Interviewer: The starting design is a 68-residue minibinder against a DUF4194 domain-containing protein from Gammaproteobacteria.

Target sequence: MISNELSQAIYNLLINGKVISKHRYLAKCNELEENPLYNEIFINFDEYRQLYQRINFELVHQDGGFFFIRELGGEQANDVTIKIQALLIIIGRIVTEQGYLFEVLTDHRAGIRPKDLAAAAGEERYLDILHTCKLCKSRGIDEEINNHLVARGLMFINSRGHYVLSDAGAAFFRELSEAYNPSAGVQP

Starting binder: QKDYINFESPYVSYKDLTKDIKEEEEELEELEEKDEEDEDEIEKKKIKIAQKKSYRKAYKKIIEEFQQ

Folding the sequences together gives this model.
């Protein structure tokens, strides 16, 4: 049985292009908690899938613990997806080049300082990628991250003001690593 | 069009775009060979192909950076 209050809250997130991750960040106490909206969809998945199918969306439960919707018959490539992937790759690259383990990006008490990220993202090689993806032409990288990652729930800003990956943001990198190196199905 | 995310690796997206571009170019060739050419349809197809090629270029740069 689905809840009217929870289903309406879920709709307001999903229809606006946000993801619903297994954990949600509580800024007041700088903690991660189980996301009741995720749990509601998970327990009642068939009912929610049918609901969104009726309005021409596919409800997707992605490995790594998040839900999102996409249009039935919609195109694979779009500006939004490209921008998100470019930003995530560059962030991961910068963290690695600064000598940190990837886990810094998934630790809600750590994250990457916007200052360190902005300083490194000014390098010509990163600007070339960003400009090709229509990013950082008139905006700084902090504005692009907030508009395309934080606003959609792929990253959050912790109590120290650092960027941290959500479950959904972290899942992007697992998908990328599996496609690149695993013996099953890799096709560069 | 709607602004919804499509969670796939850039490797998959690059491969799928390459296939789609080839198919669209074949369709464009067929349209240009017709006795009764539709200039509007041809122009729309060219714009779509150019957009897909731009996306593929972006994915290629993303992939090359990840491989570093």
């Amino acid at each position: 049985m689905i809840s009217n209050e929870l289903s309406q809250a879920i709709y307001n997130l999903l229809i606006n292009g946000k993801v619903i991750s297994k954990h949600r960040y509580l800024a007041k106490c700088n903690e991660l908690e189980e996301n009741p909206l995720y749990n509601e969809i998970f327990i009642n998945f068939d009912e929610y899938r049918q609901l969104y199918q009726r309005i021409n969306f596919e409800l997707v439960h992605q490995d790594g613990g998040f839900f999102f919707i996409r249009e039935l018959g919609g195109e694979q490539a779009n500006d939004v997806t490209i921008k998100i992937q470019a930003l995530l790759i560059i962030i991961g690259r910068i963290v690695t080049e600064q000598g940190y383990l990837f886990e810094v990006l998934t630790d809600h008490r750590a994250g990457i300082r916007p200052k360190d990220l902005a300083a490194a993202a000014g390098e010509e090689r990163y600007l070339d990628i960003l400009h090709t993806c229509k990013l950082c032409k008139s905006r700084g990288i902090d504005e692009e991250i907030n508009n395309h990652l934080v606003a959609r729930g792929l990253m959050f800003i912790n109590s120290r003001g650092h960027y941290v990956l959500s479950d959904a943001g972290a899942a992007f990198f697992r998908e990328l690593s599996e496609a690149y190196n695993p013996s099953a199905g890799v096709q560069p | 069009q709607k602004d919804y995310i499509n969670f796939e690796s850039p490797y998959v997206s690059y491969k799928d775009l390459t296939k789609d571009i080839k198919e669209e170019e074949e369709e464009l060739e067929e349209l240009e060979e017709k006795d009764e050419e539709d200039e509007d349809e041809i122009e729309k197809k060219k714009i779509k192909i150019a957009q897909k090629k731009s996306y593929r270029k972006a994915y290629k740069k993303i992939i090359e950076e990840f491989q570093q």

How does it sit?

Designer: The structures are computer models, so every effect on binding is a prediction, not a measurement. The binder's opening loop lays Tyr4, Ile5 and Phe7 against largely hydrophobic patches. Its second helix runs along target Ile82 and Ile89, with salt bridges to target Asp128 and Arg93.

Interviewer: Each mutant is compared with the template, the best design so far. The first combines Phe7→Leu, Asp16→Asn and Gln67→Trp. Binder Phe7 rests on target Phe66, Phe68, Leu154 and Phe172, while Asp16 grazes target Gln76 and Gln67 meets target Tyr180.

Designer: Predicted affinity is about unchanged, so the template stays. Leu7 keeps only target Phe66, Asn16 has no lasting contact, and Trp67 still meets target Tyr180. The lost packing may matter little, or the mutations may offset each other.

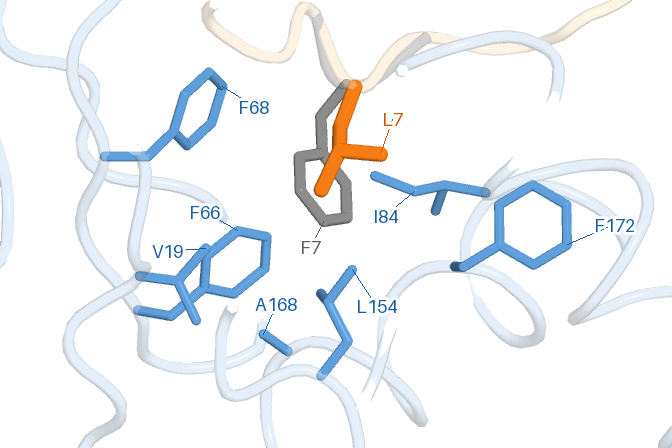
Phe7→Leu, with the old side chain gray, the new one orange, and target residues including Phe66, Phe68 and Phe172 blue. These views use one predicted model apiece and draw its polar contacts as dashes; only those that persist from model to model count as bonds in the text.

Interviewer: What about Ala58→His, in the second helix? The alanine just brushes target Ile82, Thr132 and Cys133.

Designer: Predicted affinity falls sharply. Histidine contacts target Ile82 and Thr132 and hydrogen-bonds to the latter's backbone. Those contacts don't explain the loss, though the ring may be too bulky here.

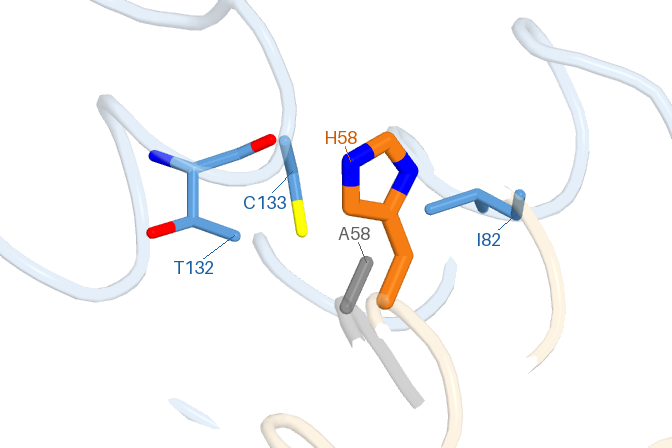
Ala58→His beside target Ile82, Thr132 and Cys133.

Interviewer: Take Asp16→Val, Lys61→His and Gln68→Phe. Lys61 forms a salt bridge with target Asp128 and a hydrogen bond with target Thr132. Asp16 and Gln68 skim target Gln76 and Arg93, respectively.

Designer: This mutant is predicted to bind more weakly. Val16 settles on target Gln76, Phe68 remains peripheral, and His61 touches target Ile129 instead of the lysine's partners. Losing the salt bridge is a plausible cause.

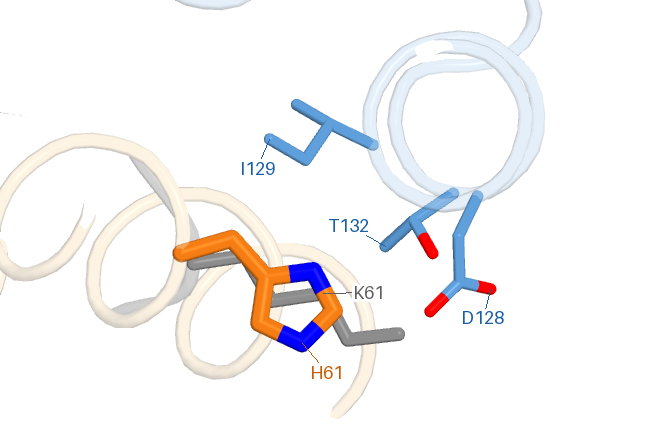
Lys61→His with target Asp128, Ile129 and Thr132.

Interviewer: And Tyr55→Lys, Ala58→Trp and Gln67→Arg? Tyr55 lies across target Ala77, Asn78, Asp79 and Ile82, with Ala58 also near that isoleucine and Gln67 on target Tyr180.

Designer: They are expected to hurt badly. No reliable binding arrangement emerges, so there are no new contacts to read. Crowding by tryptophan would fit the histidine result, but the mutations aren't separated.

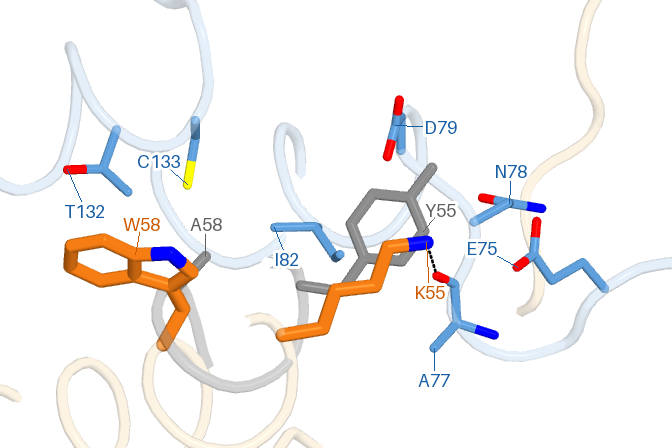
Tyr55→Lys and Ala58→Trp with target Asn78, Asp79, Ile82 and Thr132.

Interviewer: How about Asp3→Asn? This loop aspartate touches target Val80, and its backbone hydrogen-bonds to target Arg152.

Designer: Predicted affinity holds level. Asparagine keeps the backbone bond and adds a side-chain bond to that arginine, but leaves target Val80, perhaps an even trade. It isn't kept.

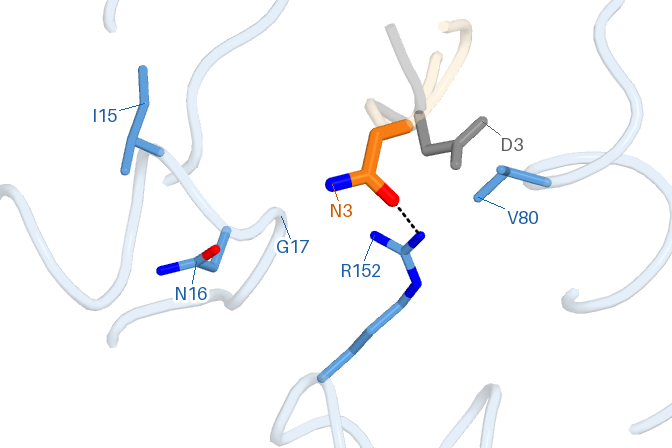
Asp3→Asn near target Val80 and Arg152.

Interviewer: Next come Lys48→Tyr, Tyr59→Arg and Phe66→Pro, all in the second helix. Lys48 has no regular partner, Tyr59 leans on target Ile82, and binder Phe66 covers target Ile89, Leu176 and Tyr180.

Designer: The mutant is predicted to bind far more weakly, and its placement is uncertain. Proline probably disturbs the helix, and arginine may suit the isoleucine surface poorly.

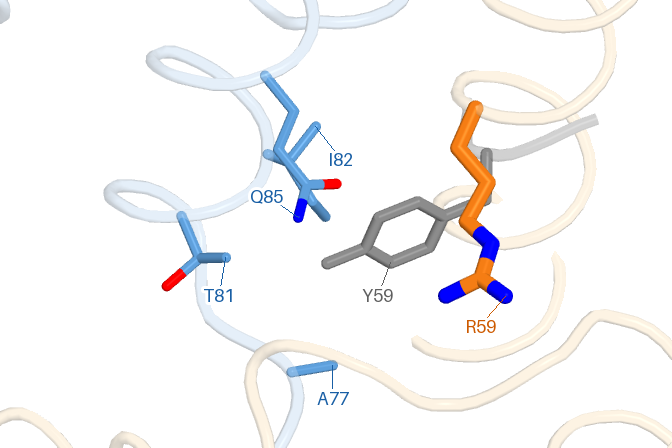
Tyr59→Arg, overlaid on the earlier design's pose, with target Thr81, Ile82 and Gln85.

Interviewer: What does Ala58→Ser do, at the alanine's light contact with target Ile82, Thr132 and Cys133?

Designer: Predicted affinity rises, and this becomes the template. Serine nestles against target Ile82 and hydrogen-bonds to the backbone of target Thr132, although binder Tyr55 loses its bond to target Asp79. Histidine also reaches that backbone, so serine's advantage is probably doing so with little bulk.

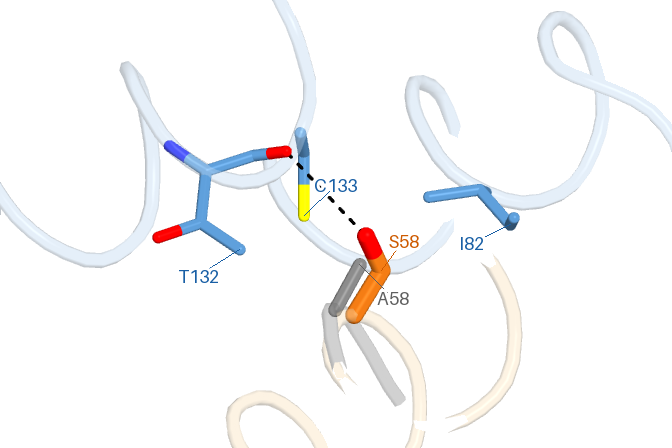
Ala58→Ser beside target Ile82, Thr132 and Cys133.

Interviewer: Consider Tyr4→His, Glu8→Asp and Lys61→Gly. Tyr4 sits among target Ile15, Gly17, Phe57, Ile69 and Glu71. Glu8 bonds through its backbone to target Gln85, and Lys61 pairs with target Asp128.

Designer: Together they are expected to hurt. His4 leaves the tyrosine's site for target Arg70, Asp8 keeps the backbone bond, and Gly61 gives up the salt bridge. Binder Ser58 also loses its hydrogen bond. Reduced packing, lost charge pairing and a looser helix could all contribute.

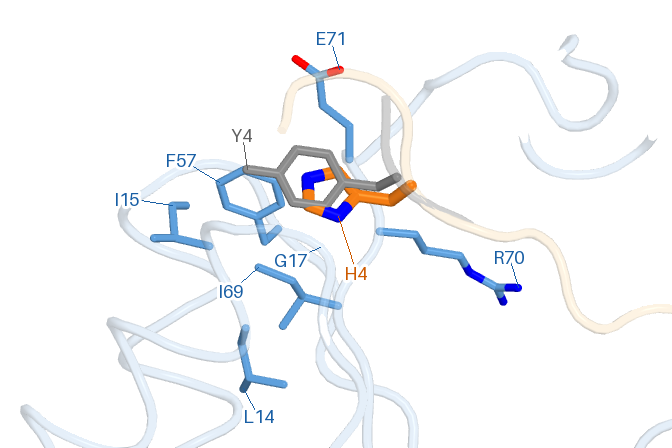
Tyr4→His among target Ile15, Phe57, Ile69 and Arg70.

Interviewer: And Ser9→Leu, Tyr11→Val and Tyr59→Asp? Ser9 grazes target Leu176 and Ala179, Tyr11 in the first helix meets target Leu176 and Tyr180, and Tyr59 meets target Ile82.

Designer: Predicted affinity falls steeply. Leu9 gains packing against target Glu175 and Leu176, but Val11 retains only target Tyr180, and Asp59 hardly reaches the isoleucine. The shorter replacements for tyrosine likely cover the hydrophobic surface poorly.

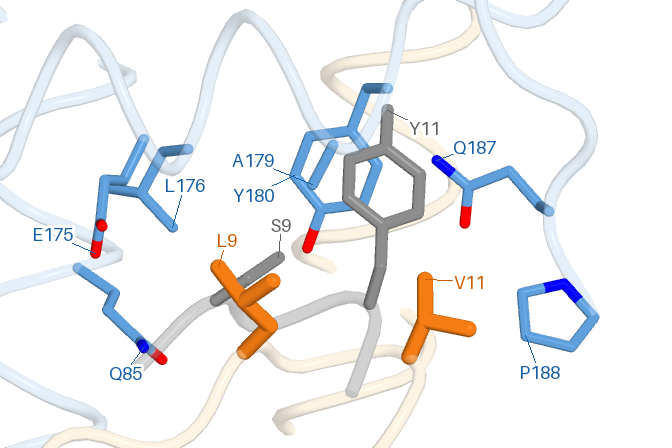
Tyr11→Val and Ser9→Leu with target Glu175, Leu176 and Tyr180.

Interviewer: Then Asn6→Glu, Glu65→Val and Phe66→Met. Asn6 hydrogen-bonds to target Arg70, Gln76 and Thr81. Glu65 touches target Ile89 and Ile129 and pairs with target Arg93, close to target Glu97. Binder Phe66 covers target Ile89, Leu176 and Tyr180.

Designer: This mutant is predicted to bind more tightly, and all three carry forward. Glu6 makes a salt bridge with target Arg70. Val65 keeps both isoleucines, losing its salt bridge but also the like-charge encounter. Met66 holds target Ile89 and Leu176. Better charge matching may be responsible, though no mutation can take sole credit.

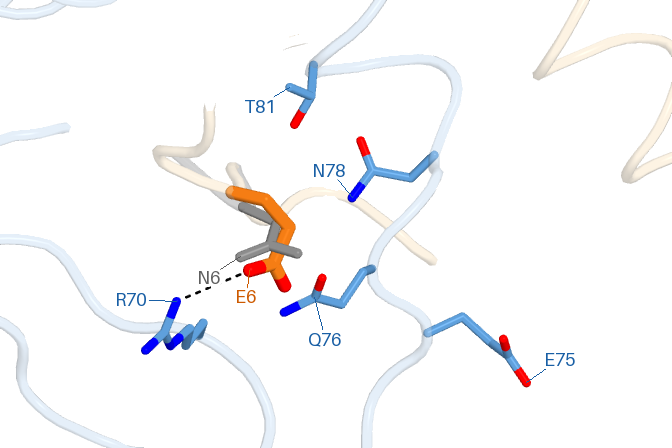
Asn6→Glu with target Arg70, Gln76 and Thr81.

Interviewer: What about Lys2→Asn? That loop lysine makes no consistent contact.

Designer: It is expected to hurt. Asparagine only brushes target Glu71, which leaves the result unexplained.

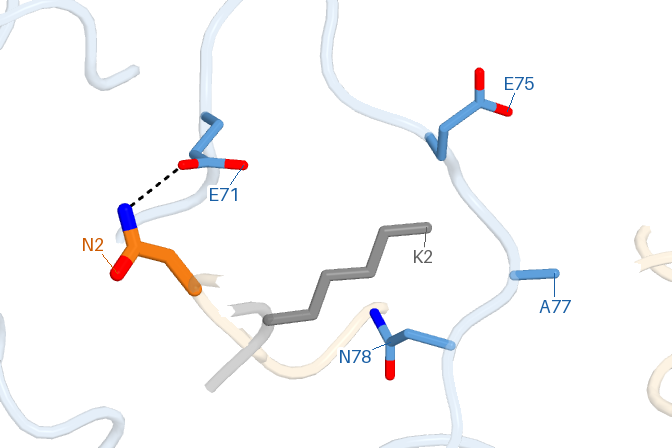
Lys2→Asn near target Glu71, Glu75 and Asn78.

Interviewer: Now Glu6→Asn, Glu8→Lys and Val65→Phe. Glu6 pairs with target Arg70, the Glu8 backbone bonds to target Gln85, and Val65 rests on target Ile89 and Ile129.

Designer: Predicted binding is much the same, and the template stands. Asn6 swaps the salt bridge for hydrogen bonds, Lys8 preserves the backbone bond, and Phe65 additionally reaches target Ile90 and Tyr126 and lies along target Arg93. Gains and losses may cancel.

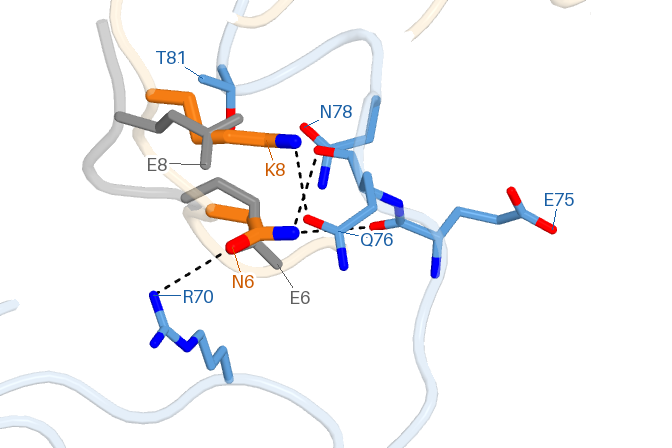
Glu6→Asn and Glu8→Lys with target Arg70, Glu75 and Gln76.

Interviewer: And Glu8→Lys alone, at that backbone contact with target Gln85?

Designer: It is expected to make little difference and isn't kept. Lysine adds a hydrogen bond to target Gln76. The backbone bond survives with either charge, which may explain the tolerance.

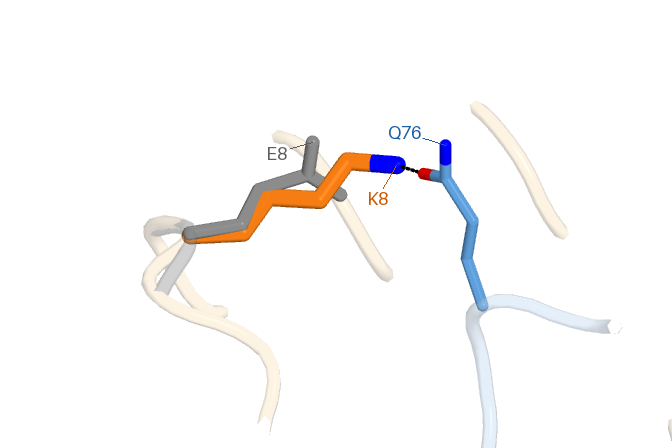
Glu8→Lys beside target Gln76.

Interviewer: What happens with Glu6→Gln, where glutamate pairs with target Arg70?

Designer: Predicted affinity scarcely moves, so glutamate stays. Glutamine loses the salt bridge but hydrogen-bonds to the backbone of target Glu75 and rests against target Gln76 and Thr81. Other polar contacts can apparently replace the charge pair.

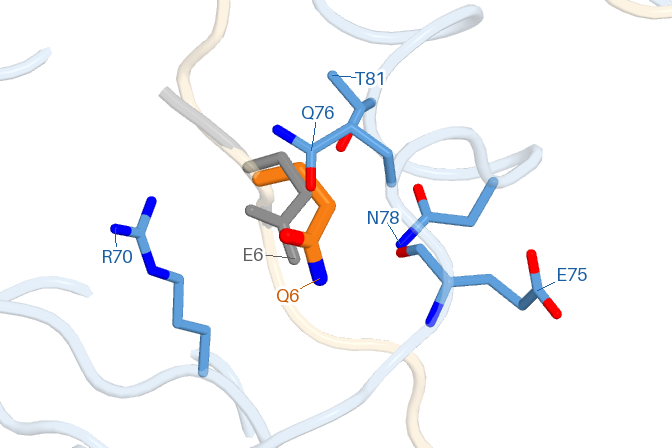
Glu6→Gln with target Arg70, Glu75, Gln76 and Thr81.

Interviewer: Take Ile5→Tyr, Tyr11→Trp and Met66→Arg. In this template, Ile5 touches target Phe68 and Phe172, Tyr11 target Ala179, and Met66 target Ile89 and Leu176.

Designer: The mutant is predicted to bind more weakly. Tyr5 spreads onto target residues including Val19, Val80 and Ile84, Trp11 meets target Tyr180, and Arg66 bonds to the backbone of target Leu176. However, binder Tyr4 loses contacts with target Ile15, Gly17 and Asn78. Its larger neighbor may displace it, or arginine may suit its hydrophobic surroundings poorly.

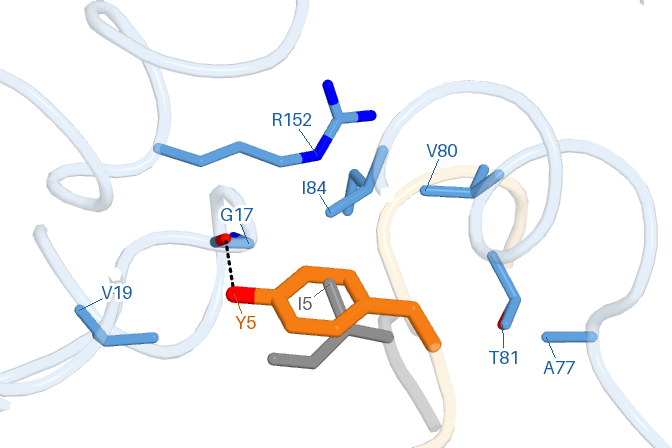
Ile5→Tyr among target Val19, Val80, Ile84 and Arg152.

Interviewer: How about Lys2→Asn, Tyr55→Asp and Val65→Phe? Lys2 lacks a steady partner, Tyr55 spans target Ala77 to Asp79 and Ile82, and Val65 meets target Ile89 and Ile129.

Designer: Predicted affinity rises, making this the template. The binder shifts: Asn2 hydrogen-bonds to the backbone of target Leu14, and Tyr4 moves from target Ile15 toward target Arg70, Gly74 and Glu75. Asp55 keeps target Asn78 and Ile82, while Phe65 adds packing against target Ile90, Arg93 and Tyr126. Asn2 alone is expected to hurt, Phe65 also appears in a neutral mutant, and Asp55 is never isolated, so the gain may depend on the combination.

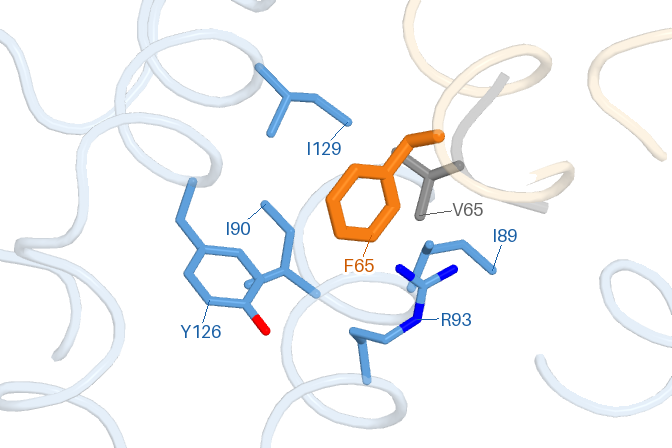
Val65→Phe among target Ile89, Ile90, Arg93, Tyr126 and Ile129.

Interviewer: Which design is best overall?

Designer: That one, predicted to bind far more tightly than the start. It carries Lys2→Asn, Asn6→Glu, Tyr55→Asp, Ala58→Ser, Glu65→Phe and Phe66→Met.

Final binder: QNDYIEFESPYVSYKDLTKDIKEEEEELEELEEKDEEDEDEIEKKKIKIAQKKSDRKSYKKIIEFMQQ

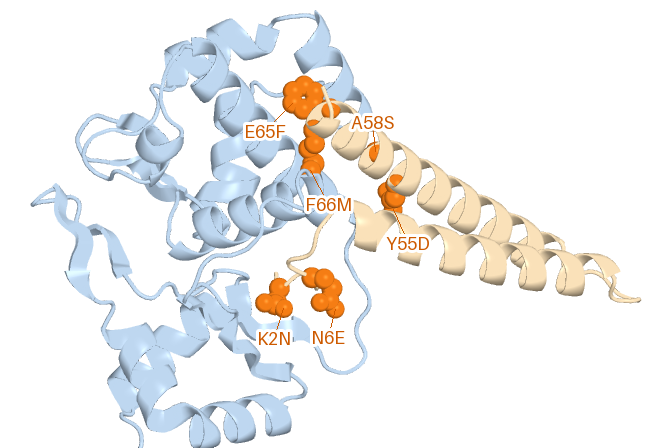
The whole final complex, with the target pale blue, the binder pale orange, and side chains that differ from the start as orange spheres.

Interviewer: So what does this target want from a binder?

Designer: The predictions favor a helix with a hydrophobic face, here binder Tyr59, Ile62, Phe65 and Met66, covering target Ile82, Ile89, Ile129 and Tyr180. Alongside, they favor a small hydrogen-bond donor at binder position 58 for the backbone of target Thr132, and Lys61 opposite target Asp128.

In the binder's loop, they favor keeping Tyr4 and Ile5, with a hydrophobic side chain at position 7 facing the target's phenylalanines. Glutamate or glutamine serves at position 6, while position 8 bonds through its backbone and accepts either charge.

They argue most directly against bulk at binder position 58. With less certainty, because the mutations come in groups, they discourage proline or glycine in the contact helix, charge at positions 59 and 66, and shrinking Tyr4 or Tyr11.